Substitutions in a nanobody against a DUF4296 protein

The target, from a DUF4296 domain-containing protein of Sphingobacteriaceae: MKHIFILLLSIFMLTACRRHAAPEGILEEKQMVEVLTDLSVVDGYMATLLYSDTLRIQGKNYYATVYKNHNTSKAVFDKSMKYYSLQPVLLDSMYSKVSKRLEAKEKRLNKIYELEQRKKTLVK

The starting nanobody (VHH): QLQLVESGGGLVQAGGSLRLSCTASGSTRIMGWFRQGPGKEREFVAVIIIPLDRTYYVDSVKGRFTISRDNAKNTLYLQMNSLKSEDTAVYYCAAVASREDGYVYWGKGTRVTVSS

Structure prediction before any mutation:
């Protein structure tokens, strides 16, 4: 019992340490991926507003909400982005995760839109 | 503050091609092309979301127009192929800055005329 607990604690500490490898003041990889994903969702929304005839965009509030929801700031994010930009293999891996999350969101939204849009297609 | 300068407009025969360019004075997150034809309202043409290189087009230009970007030059392109007379318009570059100030910035436009 104690030997299994010590082993499990050691494994947990190793994974936790790996997850907290980022320098002080730098977002961890997982948190960075989450922030990048939500910033990309806001980018998509801003592009939609850019498309509309409404030219006023209040995008600063939407971006600020992303940072607030992740208990961070634009300053910390910008510093983190600079840090990860010097590690192109790692950054590419992080963007791949962001892209997969966004593709899943887009597929779900397209499916919902198609079901709602097809009012006349479903004769029955 | 963000300055956008378009170029590449001109007179071209139907079926021809043009490539528009837009150079930004600073870093951008979103860039797009809009156009305003004679007697018409400004309409969306294409947009690129730069961090992930995602693109969207209005249906009338799909398969004929390609939006792209040179990251190193802060330059947006619109390759326009198989041009039609209805593509005649002033083409405007638009952008959202990376600093996330919540404004949309516009260029002065470049004129494209497609003759039959």
């Amino acid at each position: 019992m104690k030997h299994i607990f010590i082993l499990l604690l050691s494994i947990f500490m190793l994974t936790a340490c790996r997850r907290h490898a980022a320098p002080e003041g730098i977002l961890e990889e997982k948190q960075m991926v989450e922030v990048l994903t939500d910033l990309s969702v806001v980018d998509g929304y801003m592009a939609t507003l850019l498309y509309s005839d409404t030219l006023r965009i209040q995008g600063k509030n939407y971006y600020a909400t992303v940072y607030k929801n992740h208990n961070t700031s634009k300053a910390v994010f910008d510093k983190s982005m600079k840090y990860y930009s010097l590690q192109p293999v790692l950054l590419d891996s992080m963007y791949s995760k962001v892209s997969k999350r966004l593709e899943a969101k887009e597929k779900r939204l397209n499916k919902i839109y198609e079901l709602e849009q097809r009012k006349k297609t479903l004769v029955k | 503050q963000l300055q956008l300068v378009e170029s590449g407009g001109g007179l071209v025969q139907a079926g021809g091609s043009l490539r528009l360019s837009c150079t930004a004075s600073g870093s951008t997150r979103i860039m797009g092309w809009f156009r305003q034809g004679p007697g018409k309202e400004r309409e969306f043409v294409a947009v690129i979301i730069i961090p992930l290189d995602r693109t969207y087009y209005v249906d009338s230009v799909k398969g004929r127009f390609t939006i792209s970007r040179d990251n190193a030059k802060n330059t947006l392109y619109l390759q326009m192929n198989s041009l039609k007379s209805e593509d005649t318009a002033v083409y405007y570059c638009a952008a959202v800055a990376s600093r996330e100030d919540g404004y949309v910035y516009w260029g002065k436009g470049t004129r494209v005329t497609v003759s039959s």

The site is mostly helical. It combines a nonpolar stretch (target Met46, Ala47 and Leu50), aromatic rings (Tyr51, Tyr63 and Tyr95) and charged side chains (Asp43, Arg56, Lys60 and Lys74). Numbering is sequential along each chain and follows no antibody scheme.

All structures and outcomes here are predictions, with no measurements behind them. Each round alters the reference, the best binder so far, which is initially the starting nanobody.

Problem 1. How would binding shift if the binder took on Ile49 to Lys and Gly102 to Phe?

Solution. It would likely weaken greatly. In the reference, Ile49 rests against target Asp43 and Ala47, while Gly102 grazes target residues 57 to 60. The variant cannot be placed reliably, so the new charge, the new bulk or both may be responsible.

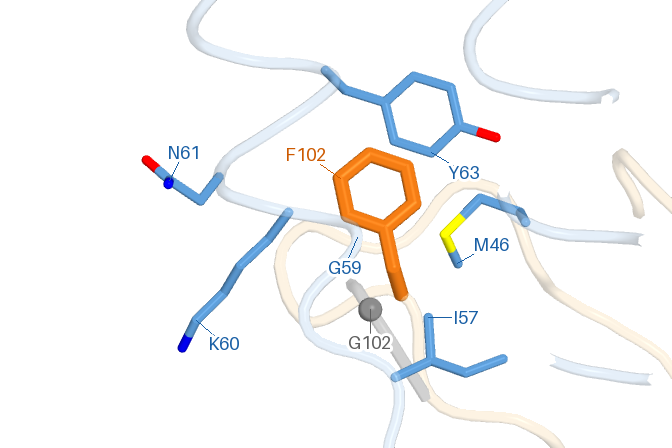
Gly102 to Phe is overlaid on the reference pose, with the old residue gray, the new one orange, and target residues including Ile57 and Lys60 blue. Here and below, any dashes link polar atoms that lie close in one sampled model; the text counts only contacts that most of the models share.

Problem 2. Does Glu100 to Val make the binder less effective?

Solution. Yes, far less effective, by prediction. Glu100 forms a salt bridge with target Lys74, hydrogen-bonds to Tyr67 and lies against Tyr63. The variant's placement is uncertain, but valine can make neither polar interaction, which plausibly explains the loss.

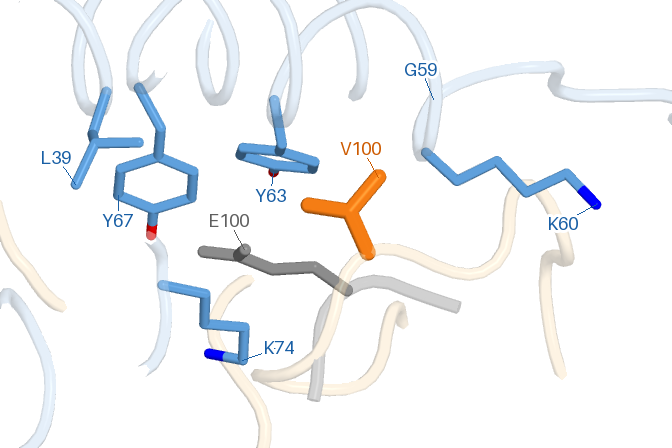
Glu100 to Val is overlaid on the reference pose near target Tyr63, Tyr67 and Lys74.

Problem 3. Up, down or flat: binding after Glu100 to Ile?

Solution. Predicted binding is far down. Again no dependable arrangement emerges. Isoleucine offers more nonpolar surface than valine, but apparently cannot replace a carboxylate that reaches target Tyr67 and Lys74.

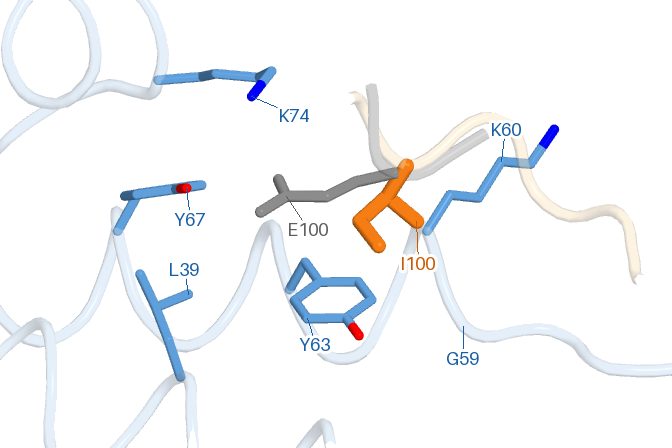
Glu100 to Ile is overlaid on the reference pose beside target Tyr63, Tyr67 and Lys74.

Problem 4. How would binding respond to Pro51 to Ser with Glu100 to Tyr?

Solution. It would likely weaken. Pro51 only brushes target Asp43 and Tyr95, and the new contacts are unresolved. Tyrosine lacks the charge that pairs with target Lys74, and serine may loosen the binder's loop, but their effects cannot be separated.

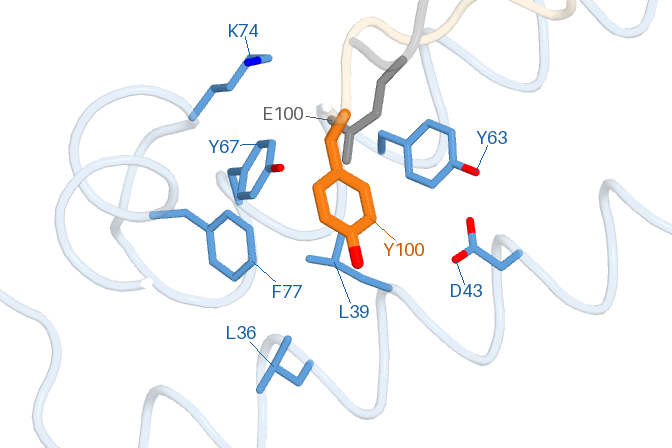
Glu100 to Tyr is shown with target Tyr63, Tyr67, Lys74 and Phe77.

Problem 5. Do Ile30 to Val and Val104 to Ile render the binder less effective?

Solution. Yes, it is predicted to be less effective. Ile30 meets target Asp43, Met46 and Ala47, and Val104 meets target Leu50. One side chain loses a carbon and the other gains one, which may disturb a close fit, though no trustworthy structure of the variant confirms this.

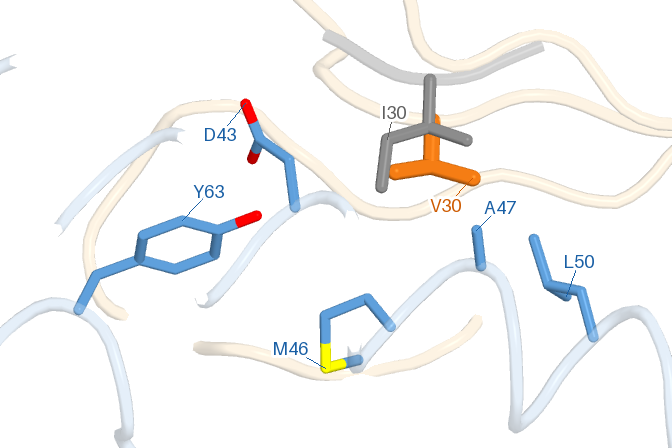
Ile30 to Val is shown with target Asp43, Met46 and Ala47.

Problem 6. Is binding up, down or flat after Ile49 to Leu and Asp101 to Tyr?

Solution. Down, in the prediction. Leucine moves the branch point of the side chain facing target Asp43 and Ala47, while tyrosine removes a negative charge that skims target Lys60. Either could matter, and the variant's contacts remain unclear.

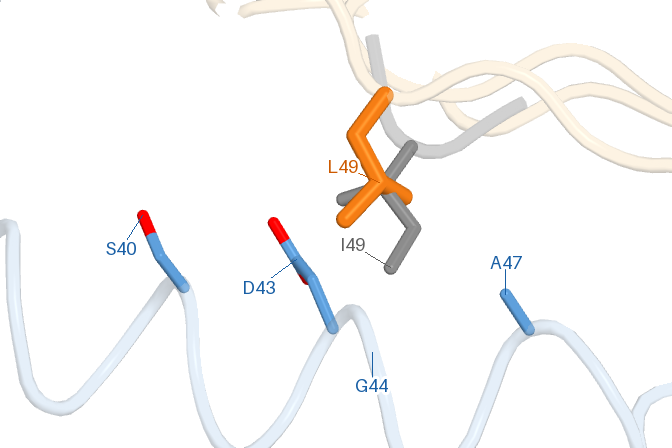
Ile49 to Leu appears beside target Ser40, Asp43, Gly44 and Ala47.

Problem 7. How would binding shift with Tyr103 to Thr?

Solution. It would probably strengthen, and this variant becomes the reference. Neither residue at binder position 103 keeps a steady hold on the target, and binder Ile30 loses its contact with target Asp43. The contacts do not explain the gain.

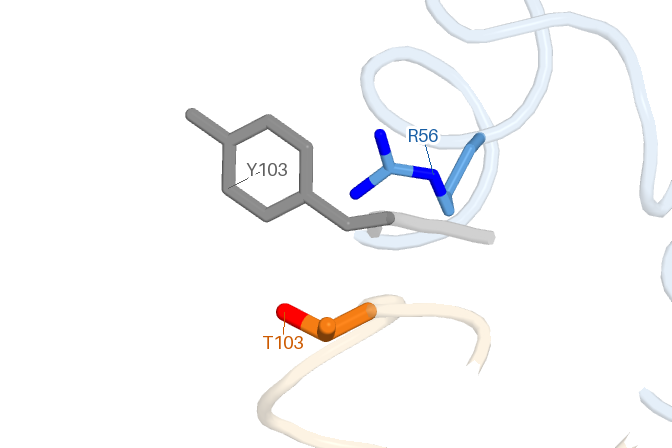
Tyr103 to Thr is shown with target Arg56.

Problem 8. Do Ile49 to Val and Arg99 to Tyr make the binder less effective?

Solution. Yes, predicted binding is much poorer. Val49 keeps Ile49's contact with target Asp43 but not with Ala47. Arg99 lies along target Leu39 and Tyr63 and forms a salt bridge with Asp43. Tyr99 keeps Tyr63, loses Leu39 and exchanges the bridge for a hydrogen bond and packing. Both substitutions may contribute.

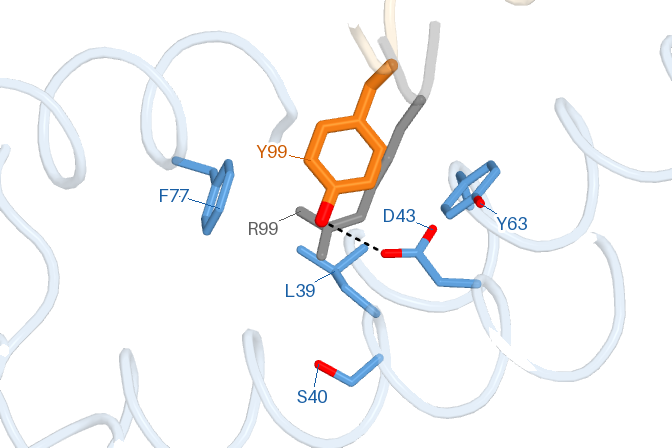
Arg99 to Tyr appears among target Leu39, Asp43 and Tyr63.

Problem 9. Up, down or flat: binding after Pro51 to Val and Thr103 to Glu?

Solution. Computed binding is down. Valine touches target Tyr95 as proline does, and position 103 still has no steady partner, but the binder shifts. Its Arg29 gains target Tyr63 and its Ile30 gains Asp43 and Met46, while its Leu52 leaves Tyr95 and Val98 and its Arg99 leaves Leu39. The losses seem to outweigh the gains.

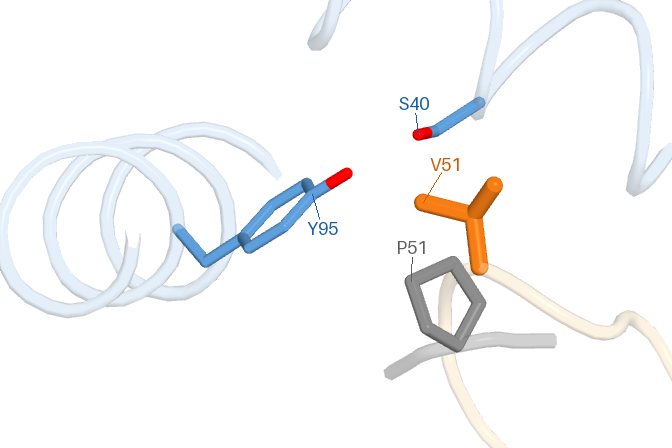
Pro51 to Val is shown with target Ser40 and Tyr95.

Problem 10. How would binding change if the binder took on Leu52 to Ile?

Solution. It would likely weaken sharply. Leucine reaches target Tyr95 and Val98, whereas isoleucine reaches only Tyr95. Binder Ile49 also loses target Ala47, although binder Ile30 regains Asp43. Since leucine and isoleucine are isomers, shape probably matters here beyond hydrophobicity.

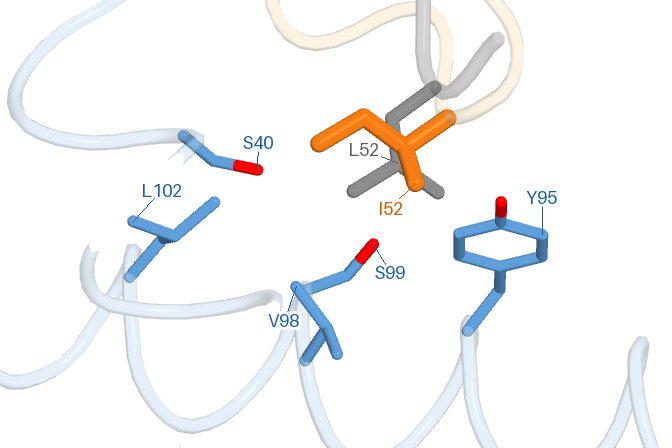
Leu52 to Ile appears beside target Tyr95, Val98, Ser99 and Leu102.

Problem 11. Do Ile49 to Pro and Arg99 to Tyr leave the binder less effective?

Solution. Yes, far less effective, as modelled, and the variant finds no convincing position on the target. Proline may distort the binder's backbone opposite target Asp43 and Ala47, and tyrosine cannot reproduce arginine's charge pairing with Asp43.

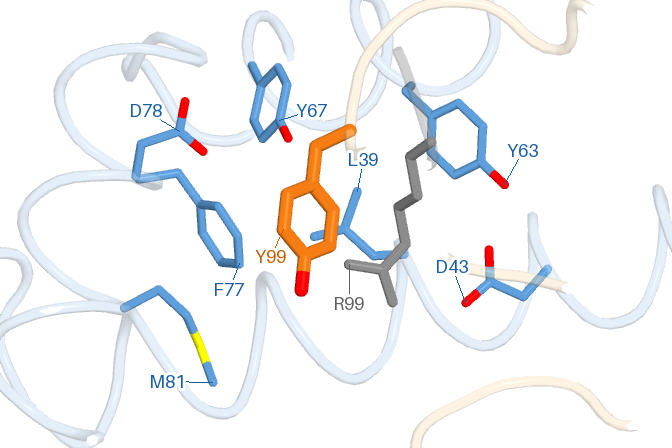
Arg99 to Tyr is drawn with target Leu39, Asp43, Tyr63 and Phe77.

Problem 12. Does binding go up, go down or stay flat after Arg29 to Lys and Arg99 to Trp?

Solution. It is predicted to go far down. Both binder arginines form salt bridges with target Asp43. Lysine keeps the charge with fewer hydrogen-bond donors, and tryptophan is neutral. Poorer pairing with Asp43 is a reasonable inference, though the new geometry is uncertain.

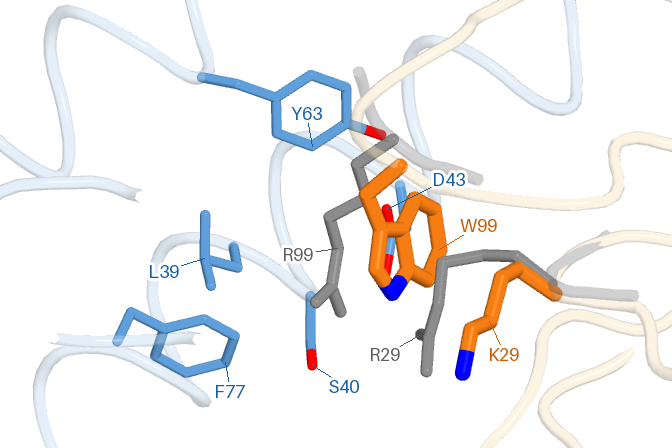
Arg29 to Lys and Arg99 to Trp are overlaid on the reference pose near target Leu39, Asp43 and Tyr63.

Problem 13. How would binding shift with Val96 to Tyr and Arg99 to Val?

Solution. It would probably strengthen, and both substitutions enter the reference. Val96 scarcely reaches target Leu50, but Tyr96 fits against target Met46, Leu50 and Arg56 and hydrogen-bonds to the Met46 backbone. Val99 keeps only target Tyr63, giving up Leu39 and the Asp43 salt bridge.

Elsewhere, binder Arg29 and Ile30 settle against target Asp43, while binder Leu52 loses target Val98 and binder Glu100 loses its bridge to Lys74. The tyrosine's new contacts plausibly outweigh these losses, although it is not tested alone.

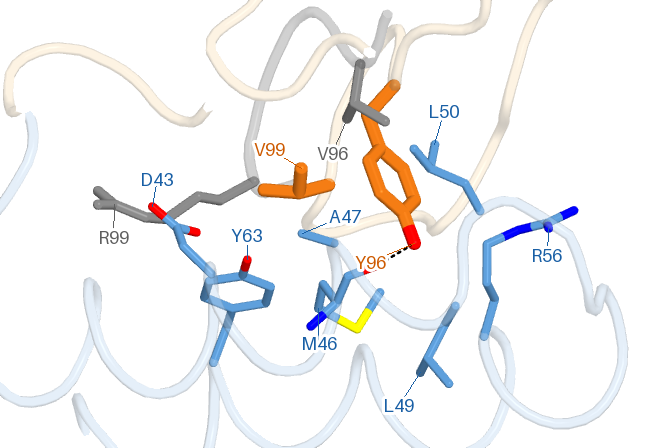
Val96 to Tyr and Arg99 to Val are shown with target Asp43, Met46, Leu50, Arg56 and Tyr63.

Problem 14. Does Ile49 to Tyr render the binder less effective?

Solution. Yes, it is expected to be much less effective. Isoleucine sits close to the target helix at Asp43 and Ala47, where an aromatic ring may not fit. The variant has no reliable bound structure in which to check this.

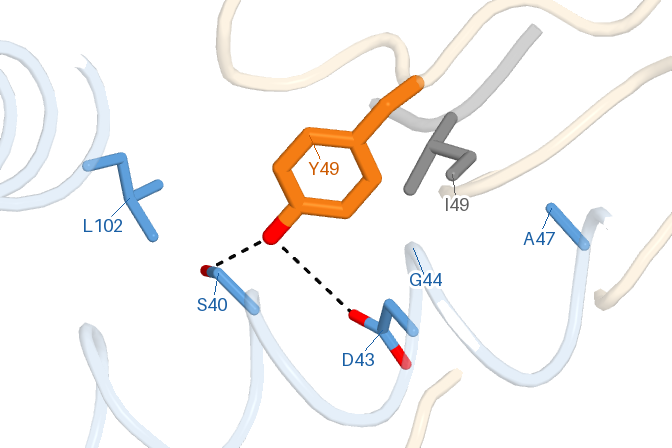
Ile49 to Tyr appears beside target Asp43, Gly44 and Ala47.

Problem 15. Up, down or flat: binding after Val99 to Arg and Gly102 to Ile?

Solution. Up, by prediction, and both are carried forward. The restored Arg99 keeps target Tyr63 and recovers Leu39 and the Asp43 salt bridge. Ile102 retains glycine's backbone hydrogen bond to target Arg56 and adds packing against Arg56, Ile57 and Lys60.

Binder Ile30 also gains target Met46 and binder Glu100 recovers its bridge to Lys74, though binder Arg29 loses its packing against Asp43. Both substitutions may contribute to the improvement.

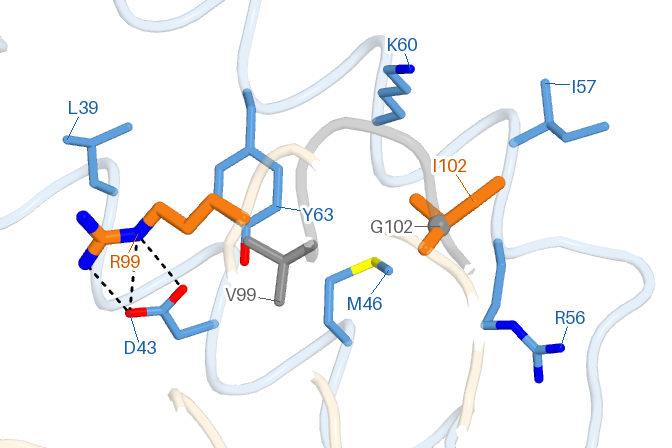
Val99 to Arg and Gly102 to Ile are drawn with target Leu39, Asp43, Arg56, Ile57 and Lys60.

Problem 16. How would binding respond if the binder took on Tyr56 to Arg and Tyr96 to Phe?

Solution. It would probably stay about the same, so the reference stands. Binder position 56 loses only a marginal contact with target Glu106. Phe96 still lies against target Met46, Leu50 and Arg56 without the hydrogen bond, and binder Glu100 gains a backbone hydrogen bond to target Lys60. The ring seems to matter more than its hydroxyl, though compensation is possible.

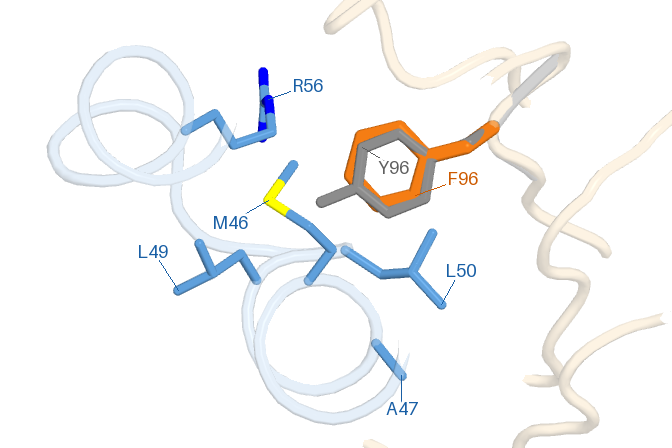
Tyr96 to Phe is shown with target Met46, Leu50 and Arg56.

Problem 17. Does Arg99 to Trp make the binder less effective?

Solution. Yes, predicted binding is far weaker. Tryptophan keeps target Leu39 and Tyr63 and adds Phe77, but forfeits the salt bridge with Asp43. Neither the extra packing nor a new bridge from binder Arg54 to target Glu106 appears to make up for that charge pair.

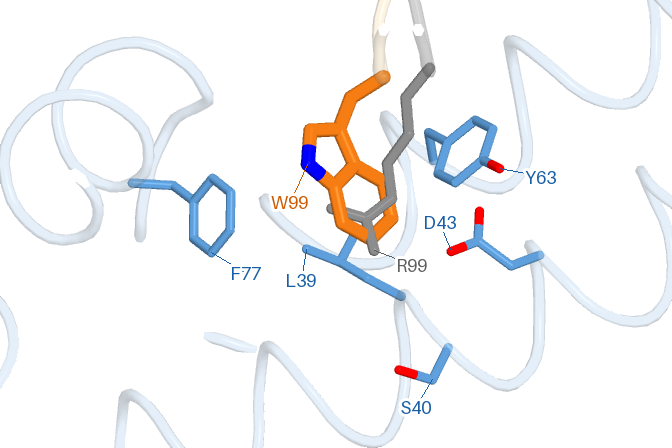
Arg99 to Trp appears among target Leu39, Asp43, Tyr63 and Phe77.

Problem 18. Is binding up, down or flat after Ile49 to Gly and Leu52 to Asp?

Solution. Modelled binding is far down. Ile49 contacts target Asp43 and Ala47, and Leu52 contacts target Tyr95, Val98 and Ser99, but neither replacement has a steady partner. The binder shifts, gaining contacts with target Met46, Tyr51 and Glu106 while losing others with Ser40, Ala47 and Tyr95. Removing two hydrophobic anchors is the likely cause.

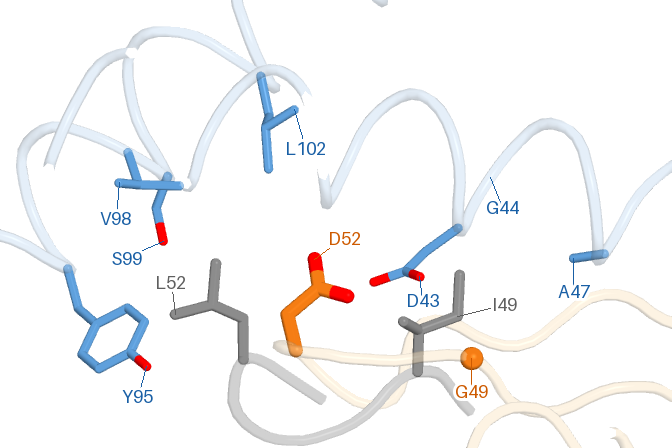
Ile49 to Gly and Leu52 to Asp are shown with target Asp43, Ala47, Tyr95 and Val98.

The best design overall is the reference from round 15, predicted to bind far better than the start. It carries Val96 to Tyr, Gly102 to Ile and Tyr103 to Thr, and its interface is modelled with confidence.

Its sequence: QLQLVESGGGLVQAGGSLRLSCTASGSTRIMGWFRQGPGKEREFVAVIIIPLDRTYYVDSVKGRFTISRDNAKNTLYLQMNSLKSEDTAVYYCAAYASREDITVYWGKGTRVTVSS

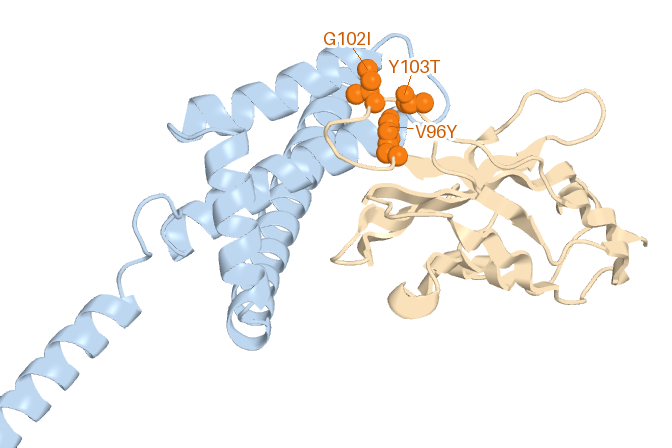
The final complex shows the target in pale blue and the binder in pale orange, with side chains that differ from the start as orange spheres.

The predictions favor a binder that matches this target's charges, with Arg29 and Arg99 facing target Asp43 and Glu100 facing target Lys74. Around these they favor closely fitted aliphatic side chains: binder Ile30 and Ile49 against the helix bearing target Ala47, Leu52 against target Tyr95 and Val98, and Val104 against target Leu50.

The strongest predicted designs also place an aromatic ring, Tyr or Phe, at binder position 96 against target Met46, Leu50 and Arg56, and isoleucine at 102 beside target Ile57 and Lys60, though neither is tested in isolation. Threonine is favored over tyrosine at 103 for reasons the contacts do not reveal.

The clearest things to avoid in the binder are valine or isoleucine at 100, tryptophan at 99, tyrosine at 49 and isoleucine at 52. Every variant that replaces Ile49 is predicted to bind less well, although most carry a second substitution. Even a conservative exchange can be costly here, so the predictions favor keeping the fitted side chains and adding contact where small residues leave target surface unused.